# Nanobody design against a DUF370 domain-containing protein

The target is a DUF370 domain-containing protein from Bacillota; the sequence used may be one domain of it.

Target sequence: MLLHIGGDTVVRTGDIIGIFDMDTSTVGKATRDFLTKAEQQKRVQYVNYDLPKSYVLTKETVYISPLNVSTLIKRWK

Starting nanobody (VHH): QVQLVESGGGLVQPGRSLRLSCAASGYDISYSLMAWYRQAPGKQRELVASINSDGNAAYADSVKGRFTISRDNGKNTVYLQMNSLKPEDTAVYYCNVPLLGYWGQGTQVTVSS

The two are predicted to dock like this:
């Protein structure tokens, strides 16, 4: 099953580890360090350049989405 | 502590140019997407330009051909060159690290005849 996470980007729901709100999740140092390291390793993919609202974590890639978590959950069915 | 400090704003006549700077401290911008946003009175904050770690830039349609974003990782600084300024460009301009939600305090740009 595919989840549409904004723009032309879709992700297999079976690959999704978690969906996180950008503003509340990045308050903690551990999350910021993880995201910074992921970007340094080229594992971050921006769906587009609208203001980020959520990130979708998979094993290999962190997707930065302009859609909020409630929208993504609705699409998940 | 991460700090983004914007500078270079001011009052200018239409058609003139300004160059904004964003000096980062406490965070190495070399690997990050960096962005400029702006907010006019009574409006929502909107993307102006972004530049990724490889130097590839994207622009809002309203500023394409007039504004140029660039980065100098050695100085830990991002720039926004604003040419052919219009009254509609009047706003507070913010530097931002979108991945981590770091924001500067902003610099005012006013374009008025």
């Amino acid at each position: 099953m595919l989840l549409h996470i904004g723009g032309d980007t879709v992700v297999r729901t079976g690959d999704i580890i978690g969906i996180f709100d950008m503003d509340t999740s990045t308050v903690g140092k551990a999350t910021r360090d993880f995201l910074t390291k992921a970007e340094q390793q080229k594992r971050v993919q921006y769906v587009n350049y609208d203001l980020p609202k959520s990130y979708v974590l998979t094993k290999e890639t962190v997707y930065i989405s302009p859609l909020n978590v409630s929208t993504l959950i609705k699409r998940w069915k | 502590q991460v700090q983004l400090v914007e500078s270079g704003g001011g009052l200018v006549q239409p058609g003139r140019s300004l160059r904004l700077s964003c000096a980062a401290s406490g965070y190495d911008i070399s690997y990050s997407l960096m962005a400029w946003y702006r907010q006019a009175p009574g409006k929502q904050r909107e993307l102006v330009a972004s530049i990724n770690s490889d130097g590839n830039a994207a622009y809002a349609d309203s500023v394409k051909g007039r504004f140029t974003i660039s980065r100098d990782n050695g100085k830990n600084t991002v720039y926004l060159q604003m040419n052919s300024l219009k009254p509609e460009d009047t706003a507070v301009y913010y530097c931002n690290v979108p991945l981590l939600g770091y924001w500067g305090q902003g610099t005012q740009v006013t374009v008025s005849s």

The site spans a helical face of the target (R32 to Q40), strand residues such as Y46, and neighbouring loops, including Y49 to P52. Numbering is sequential along each chain and follows no antibody scheme. Every structure and binding outcome here was computed, and none was measured.

Each step mutated the reference, meaning the best design so far, and was compared with it. The starting nanobody was the first reference. All mutations are in the binder.

## 1. S32Y

With S32Y in CDR1, predicted binding was weaker. The serine had hydrogen-bonded to target E39, whereas the variant could not be placed reliably on the target. A tyrosine ring may be too large for this polar spot.

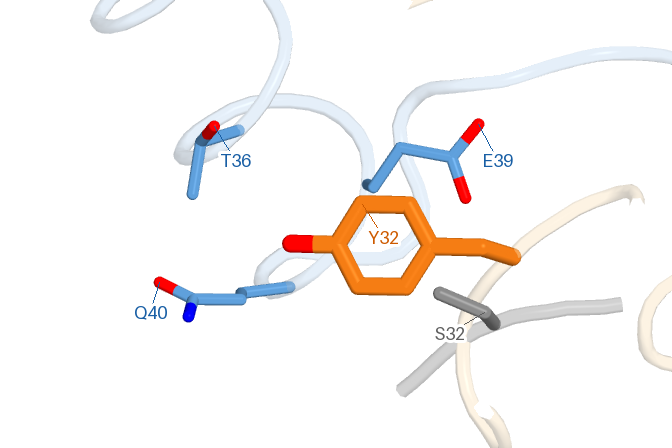
S32Y near target T36, E39 and Q40, with the old side chain in gray, the new one in orange and target residues in blue. The close-ups each come from a single predicted structure, whose polar contacts are dashed; the text counts only contacts that most of the models share.

## 2. S32R and S50L

S32R in CDR1 and S50L in CDR2 together lowered computed binding. The serines had supplied a hydrogen bond to target E39 and a glancing contact with target Y49. Arginine can in principle pair with glutamate, but no trustworthy complex emerged, and neither mutation can be blamed alone.

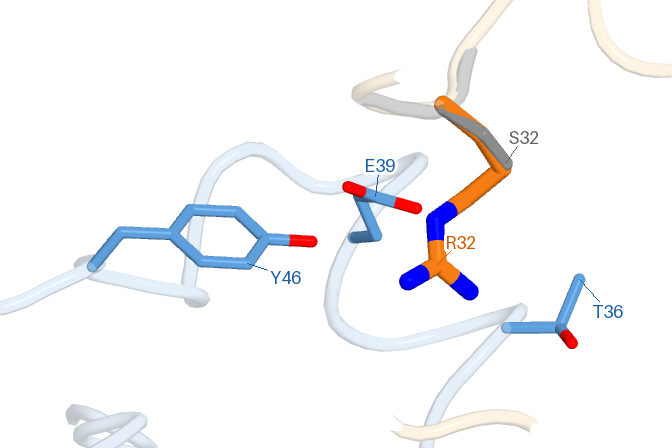
S32R near target T36, E39 and Y46, with the variant laid onto the earlier design's pose.

## 3. L33W

The predicted effect of L33W, in CDR1, was negative. Tryptophan kept the leucine's backbone hydrogen bond to target E39 and its contacts with target Y46 and Y49, and also reached P52. The added contact does not explain the loss, though the large ring may have fitted awkwardly.

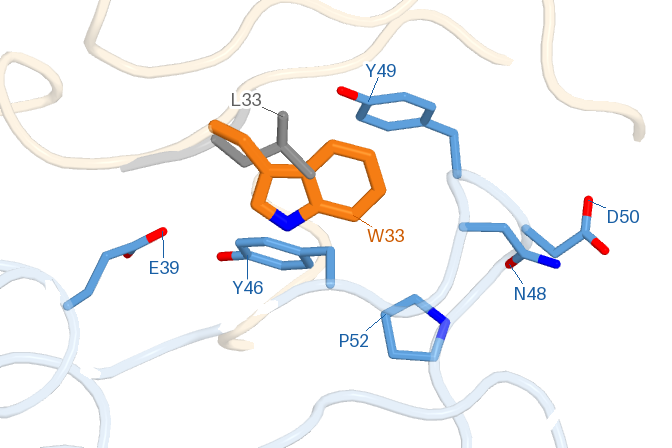
L33W among target E39, Y46, Y49 and P52.

## 4. D28T

D28T in CDR1 made predicted binding stronger. Neither side chain touched the target consistently, but the binder settled into a different position. Binder Y27 and Y37 gained hydrogen bonds to target E39 and D23, respectively, and binder L33 met target M22. Binder L33 and L47 left target Y49, and binder Y37 left target L51.

The benefit was presumably indirect, perhaps through loop shape or the removal of a negative charge. D28T was carried into the reference.

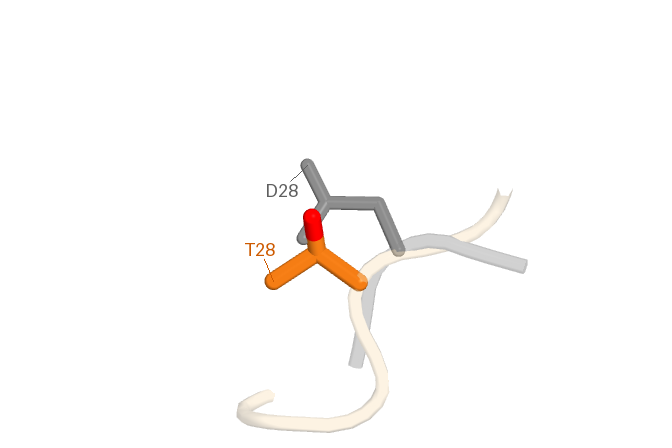
D28T, with no target residue close enough to be drawn.

## 5. Y102V

Computed binding went down with Y102V in CDR3. The tyrosine had lain against target R32, which valine only grazed. The binder also moved, recovering framework contacts with target Y49 and L51 but losing the three interactions gained in step 4. A broad ring probably supports the long arginine side chain better than a short branch does.

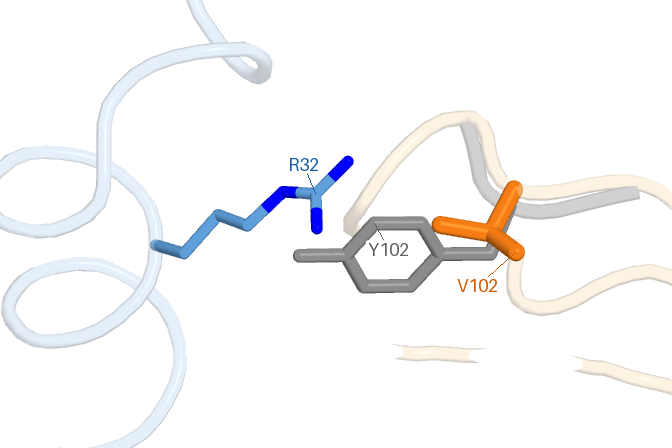
Y102V beside target R32, with the old binder laid onto the new pose.

## 6. N56L and L100V

Combining N56L in CDR2 with L100V in CDR3 left predicted binding about the same. Binder residue 56 still rested against target Y49. V100 preserved the leucine's backbone hydrogen bond to target R32 and its contacts with R32, L35 and T36, although binder L33 lost target M22. The largely preserved contacts fit the neutral result, and the pair was not adopted.

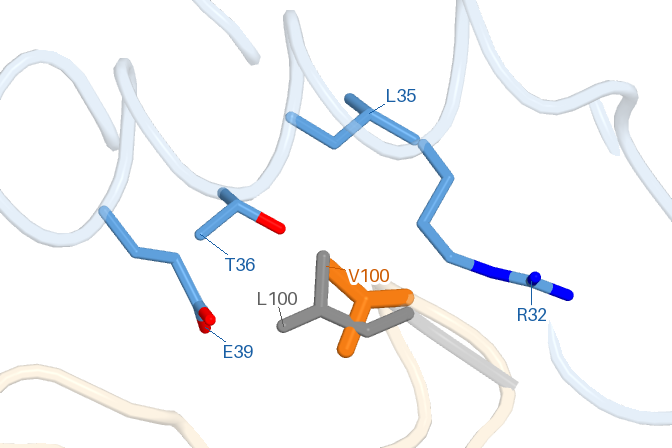
L100V beside target R32, L35, T36 and E39.

## 7. L33F

L33F in CDR1 gave weaker predicted binding. Leucine now sat among target M22, Y46 and I64. Phenylalanine kept the first two, exchanged I64 for P52 and made a backbone hydrogen bond to target E39. Together with the tryptophan result, this suggests that the space suits a branched aliphatic side chain better than a ring.

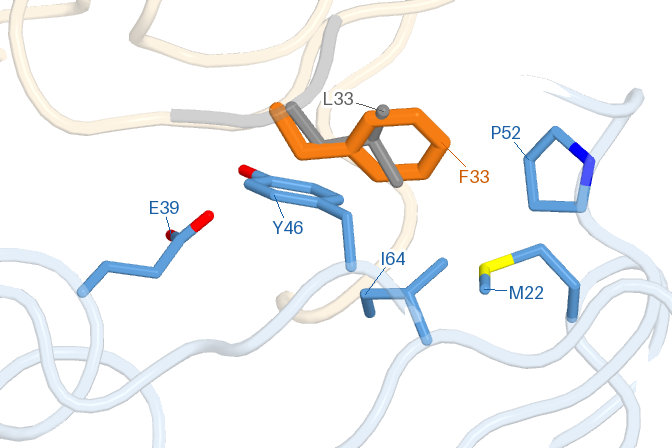
L33F among target M22, E39, Y46, P52 and I64.

## 8. A58L and L99I

The pair A58L (CDR2) and L99I (CDR3) had a negative predicted effect. Binder residue 58 traded target D50 and L51 for Y49. L99 had nestled among target E39, V44, Y55, V62 and I64; isoleucine lost Y55 and V62 and picked up L35.

The binder shifted, making some new contacts but giving up the gains of step 4. Isoleucine branches nearer the backbone and may fill this mostly hydrophobic pocket less well, but its effect was not isolated.

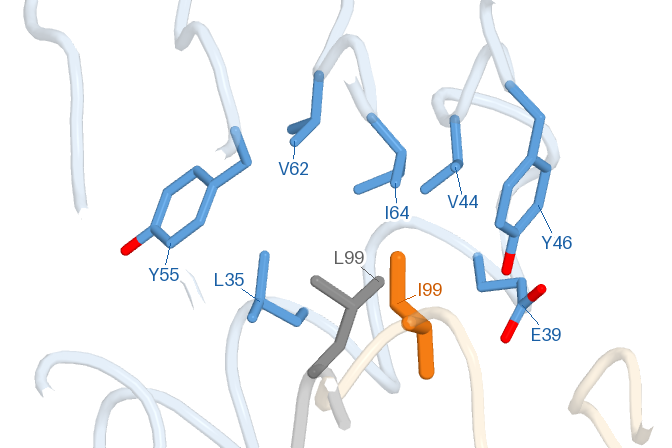
L99I among target L35, E39, V44, Y55, V62 and I64.

## 9. Y27S

Computed binding went up with Y27S in CDR1. The tyrosine had hydrogen-bonded to target E39, while serine made no lasting contact, so the contacts do not explain the gain. That hydrogen bond was apparently dispensable. The reference now carried Y27S and D28T.

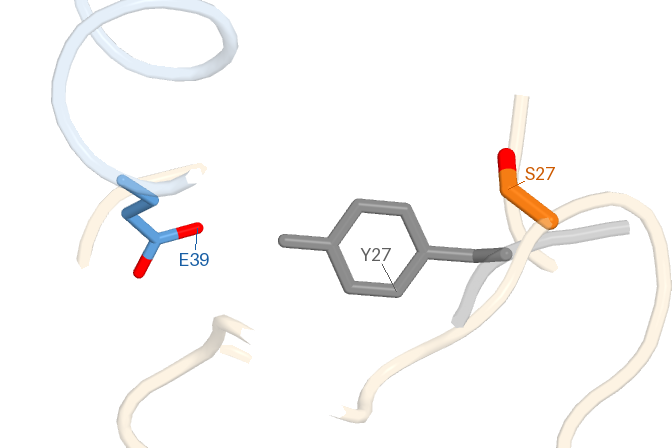
Y27S near target E39.

## 10. L33P

For L33P in CDR1, predicted binding was far weaker. Leucine had touched target M22 and Y46 and made a backbone hydrogen bond to E39; the variant yielded no reliable complex. Proline has no backbone NH to donate and restricts the chain's shape, either of which could have disrupted this contact.

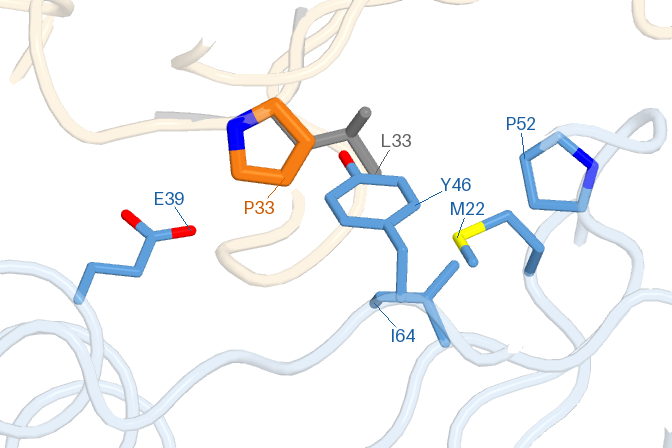
L33P near target M22, E39, Y46, P52 and I64.

## 11. A58T and L100T

A58T in CDR2 with L100T in CDR3 sent computed binding sharply down. Binder residue 58 again left target D50 and L51 for Y49. T100 still touched target R32 but lost the backbone hydrogen bond to it, along with L35 and T36.

The binder moved, and its Y37 lost the hydrogen bond to target D23. A polar threonine may suit the nonpolar surface around target L35 poorly, though the two mutations cannot be separated.

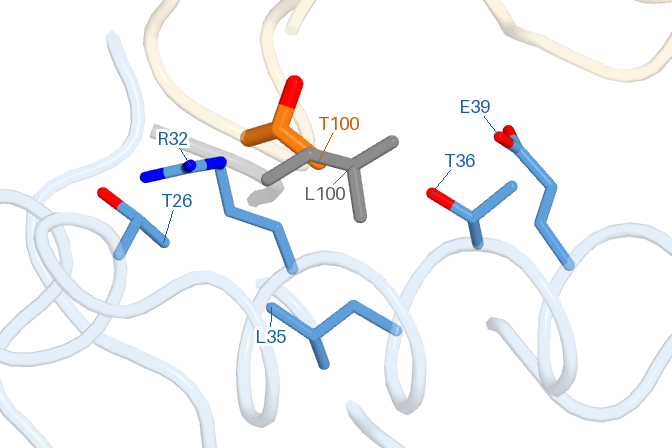
L100T near target R32, L35 and T36.

## 12. Y31G

Y31G in CDR1 weakened predicted binding. Tyrosine had covered target E39 and Q40, whereas glycine merely brushed E39. Removing the side chain probably cost surface contact and may also have loosened the loop.

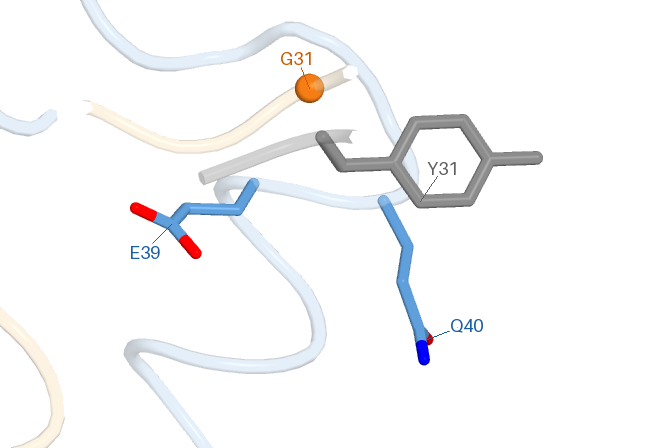
Y31G beside target E39 and Q40.

## 13. N52I

The predicted effect of N52I in CDR2 was negative. Asparagine had leaned on target Y46, and isoleucine touched both Y46 and Y49. A hydrophobic side chain beside two rings looks reasonable, and these contacts leave the decline unexplained.

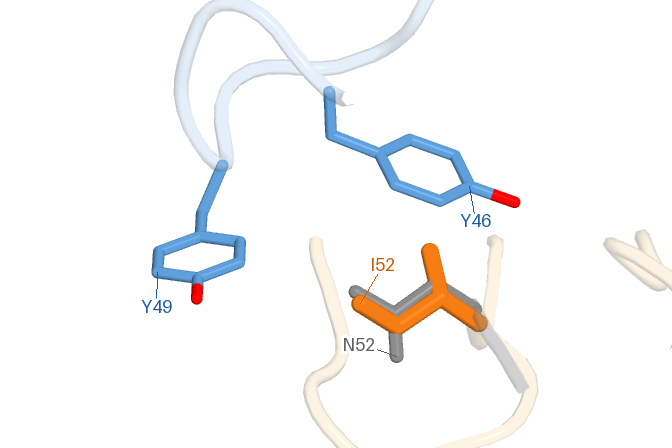
N52I beside target Y46 and Y49.

## 14. N56V and P98M

With N56V in CDR2 and P98M in CDR3, predicted binding was stronger. V56 stayed against target Y49 without the hydrogen bond that asparagine had made. M98 kept the proline's contact with target M22 and extended to P52, while binder L33 lost target M22 and binder L47 lost target P52.

Flexible methionine may bridge these nonpolar residues well, but the gain belongs to the pair. Both mutations joined the reference.

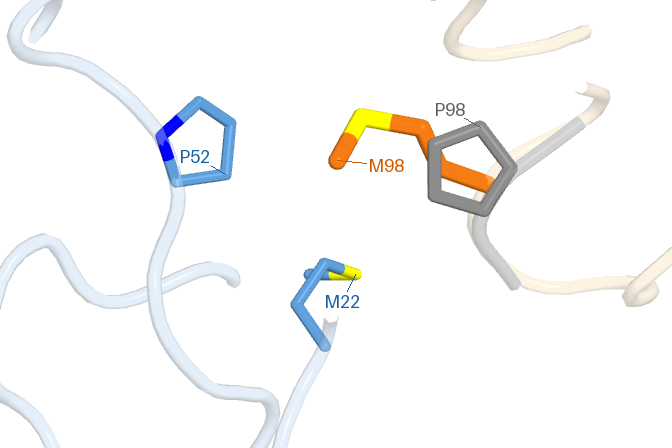
P98M beside target M22 and P52.

## 15. A58L

On its own, A58L in CDR2 made predicted binding far weaker. Alanine had fitted against target D50 and L51; leucine lost D50 and spread across Y46, Y49, L51 and P52. New contacts appeared elsewhere, but binder S50 and M98 lost target P52, and binder L99 lost target V62. The extra bulk probably disturbed the neighbouring fit, consistent with both earlier variants that enlarged this position.

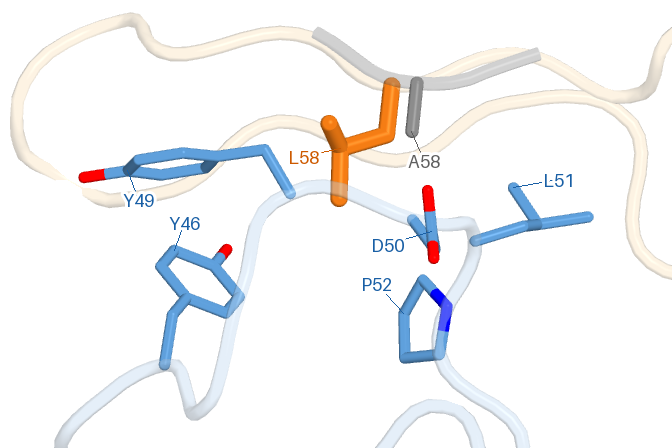
A58L among target Y46, Y49, D50, L51 and P52.

## 16. Y31R

Y31R in CDR1 left computed binding essentially unchanged. Arginine retained the contacts with target E39 and Q40 and hydrogen-bonded to the Q40 backbone, while binder S53 gained hydrogen bonds to target Y46. The arginine also lay against the positively charged target K42, which may have offset those gains. The reference kept Y31.

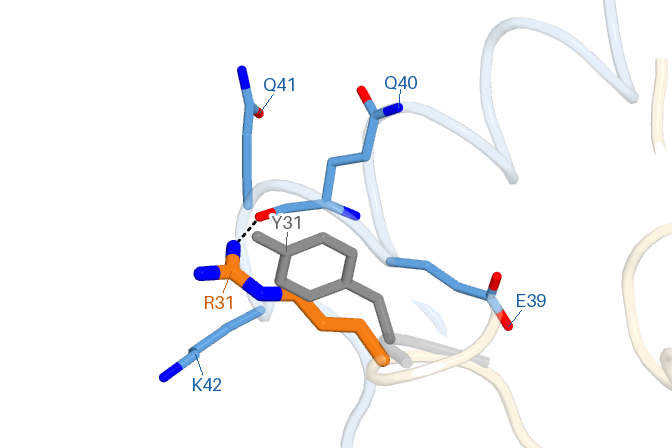
Y31R beside target E39, Q40 and K42.

## 17. Y31E

The predicted effect of Y31E in CDR1 was neutral. Glutamate stayed against target E39, lost Q40 and formed a salt bridge with K42; binder S53 again bonded to target Y46. Since either charge was tolerated and glycine was not, having a sizeable side chain here seems to matter more than its charge. The reference stood.

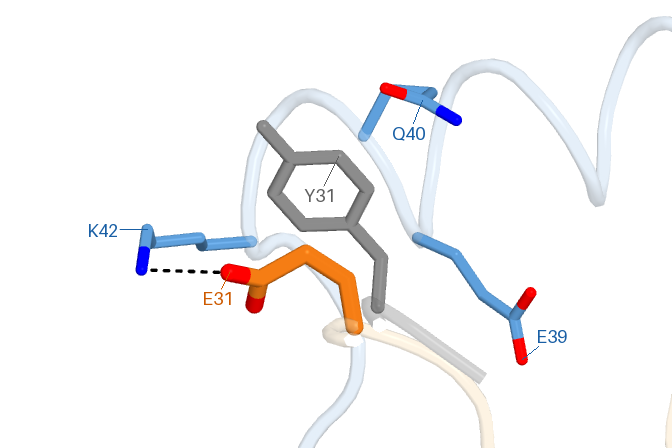
Y31E beside target E39, Q40 and K42.

## 18. L100V and Y102Q

Computed binding fell with L100V and Y102Q, both in CDR3. V100 lost the backbone hydrogen bond to target R32 and the contact with L35, and only skimmed R32 and T36. Q102, unlike tyrosine, had no persistent partner. Valine had held its contacts in step 6, with Y102 present, so losing the ring is a plausible cause, although the background also differed.

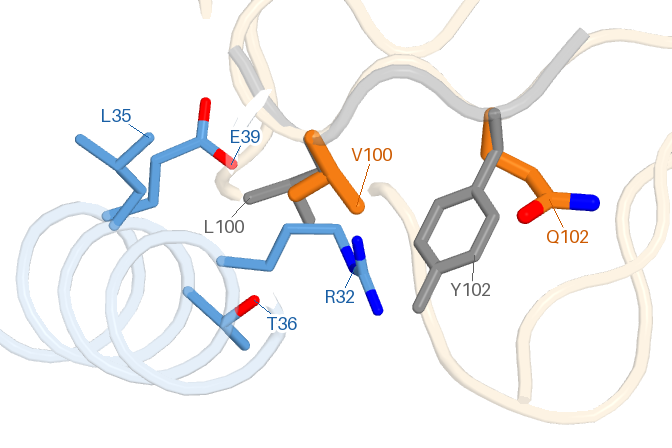
L100V and Y102Q near target R32, L35, T36 and E39.

## 19. L100Y and Y102D

The CDR3 pair L100Y and Y102D had a strongly negative predicted effect. Y100 still covered target R32, L35 and T36, but exchanged the backbone hydrogen bond to R32 for bonds to T36 and E39. D102 replaced the ring contact with a salt bridge to target R32.

Meanwhile, binder L99 lost target V44 and I64, and binder A58 lost target D50. The new polar interactions apparently could not compensate for the disturbed packing.

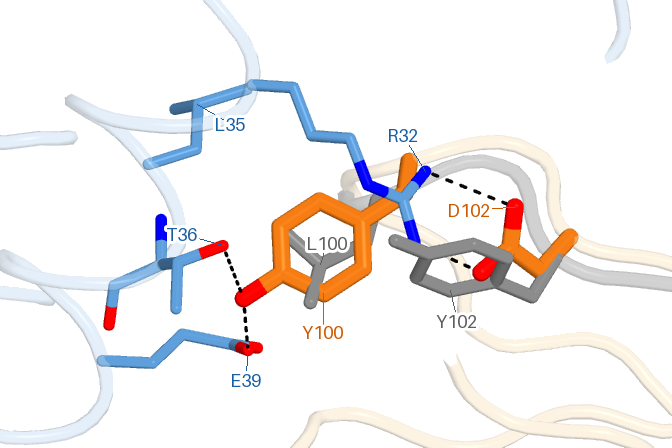
L100Y and Y102D near target R32, L35, T36 and E39.

## The final design

The best design was the reference from step 14, carrying Y27S, D28T, N56V and P98M. Its predicted binding was far stronger than the starting nanobody's, and its interface was modelled with moderate confidence.

Final sequence: QVQLVESGGGLVQPGRSLRLSCAASGSTISYSLMAWYRQAPGKQRELVASINSDGVAAYADSVKGRFTISRDNGKNTVYLQMNSLKPEDTAVYYCNVMLLGYWGQGTQVTVSS

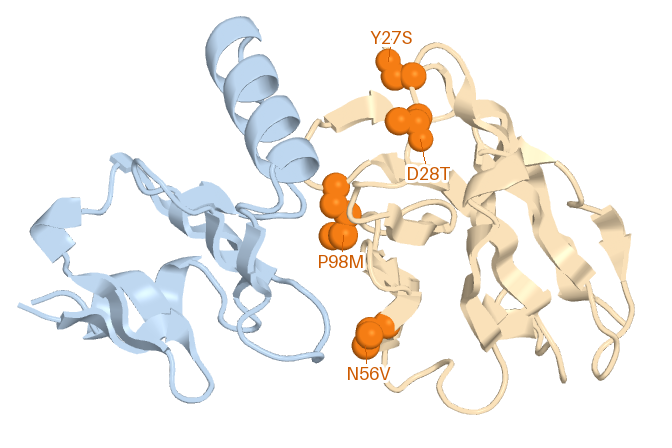
The whole final complex, with the target in pale blue, the binder in pale orange and side chains that differ from the start as orange spheres.

## What the predictions favor

In CDR3, the predictions favored hydrophobic packing: binder L99 in the pocket around target V44, Y55, V62 and I64, L100 against the target helix, and the Y102 ring beside target R32. Binder M98 over target M22 and P52 was favored as a pair with V56 against target Y49.

In CDR1, they favored a small polar residue at 32 and leucine at 33, both hydrogen-bonding to target E39, the leucine through its backbone. Position 31 did best with a sizeable side chain, charged or aromatic, while serine and threonine suited 27 and 28 without steadily touching the target. Elsewhere, binder A58 and N52 were best left alone, and framework Y37 hydrogen-bonded to target D23.

The models argued against bulk at binder 32 and 58, aromatics or proline at 33, glycine at 31, and removing the ring at 102. Extra contacts or salt bridges did not reliably strengthen predicted binding, particularly when they disturbed the packing of binder L99.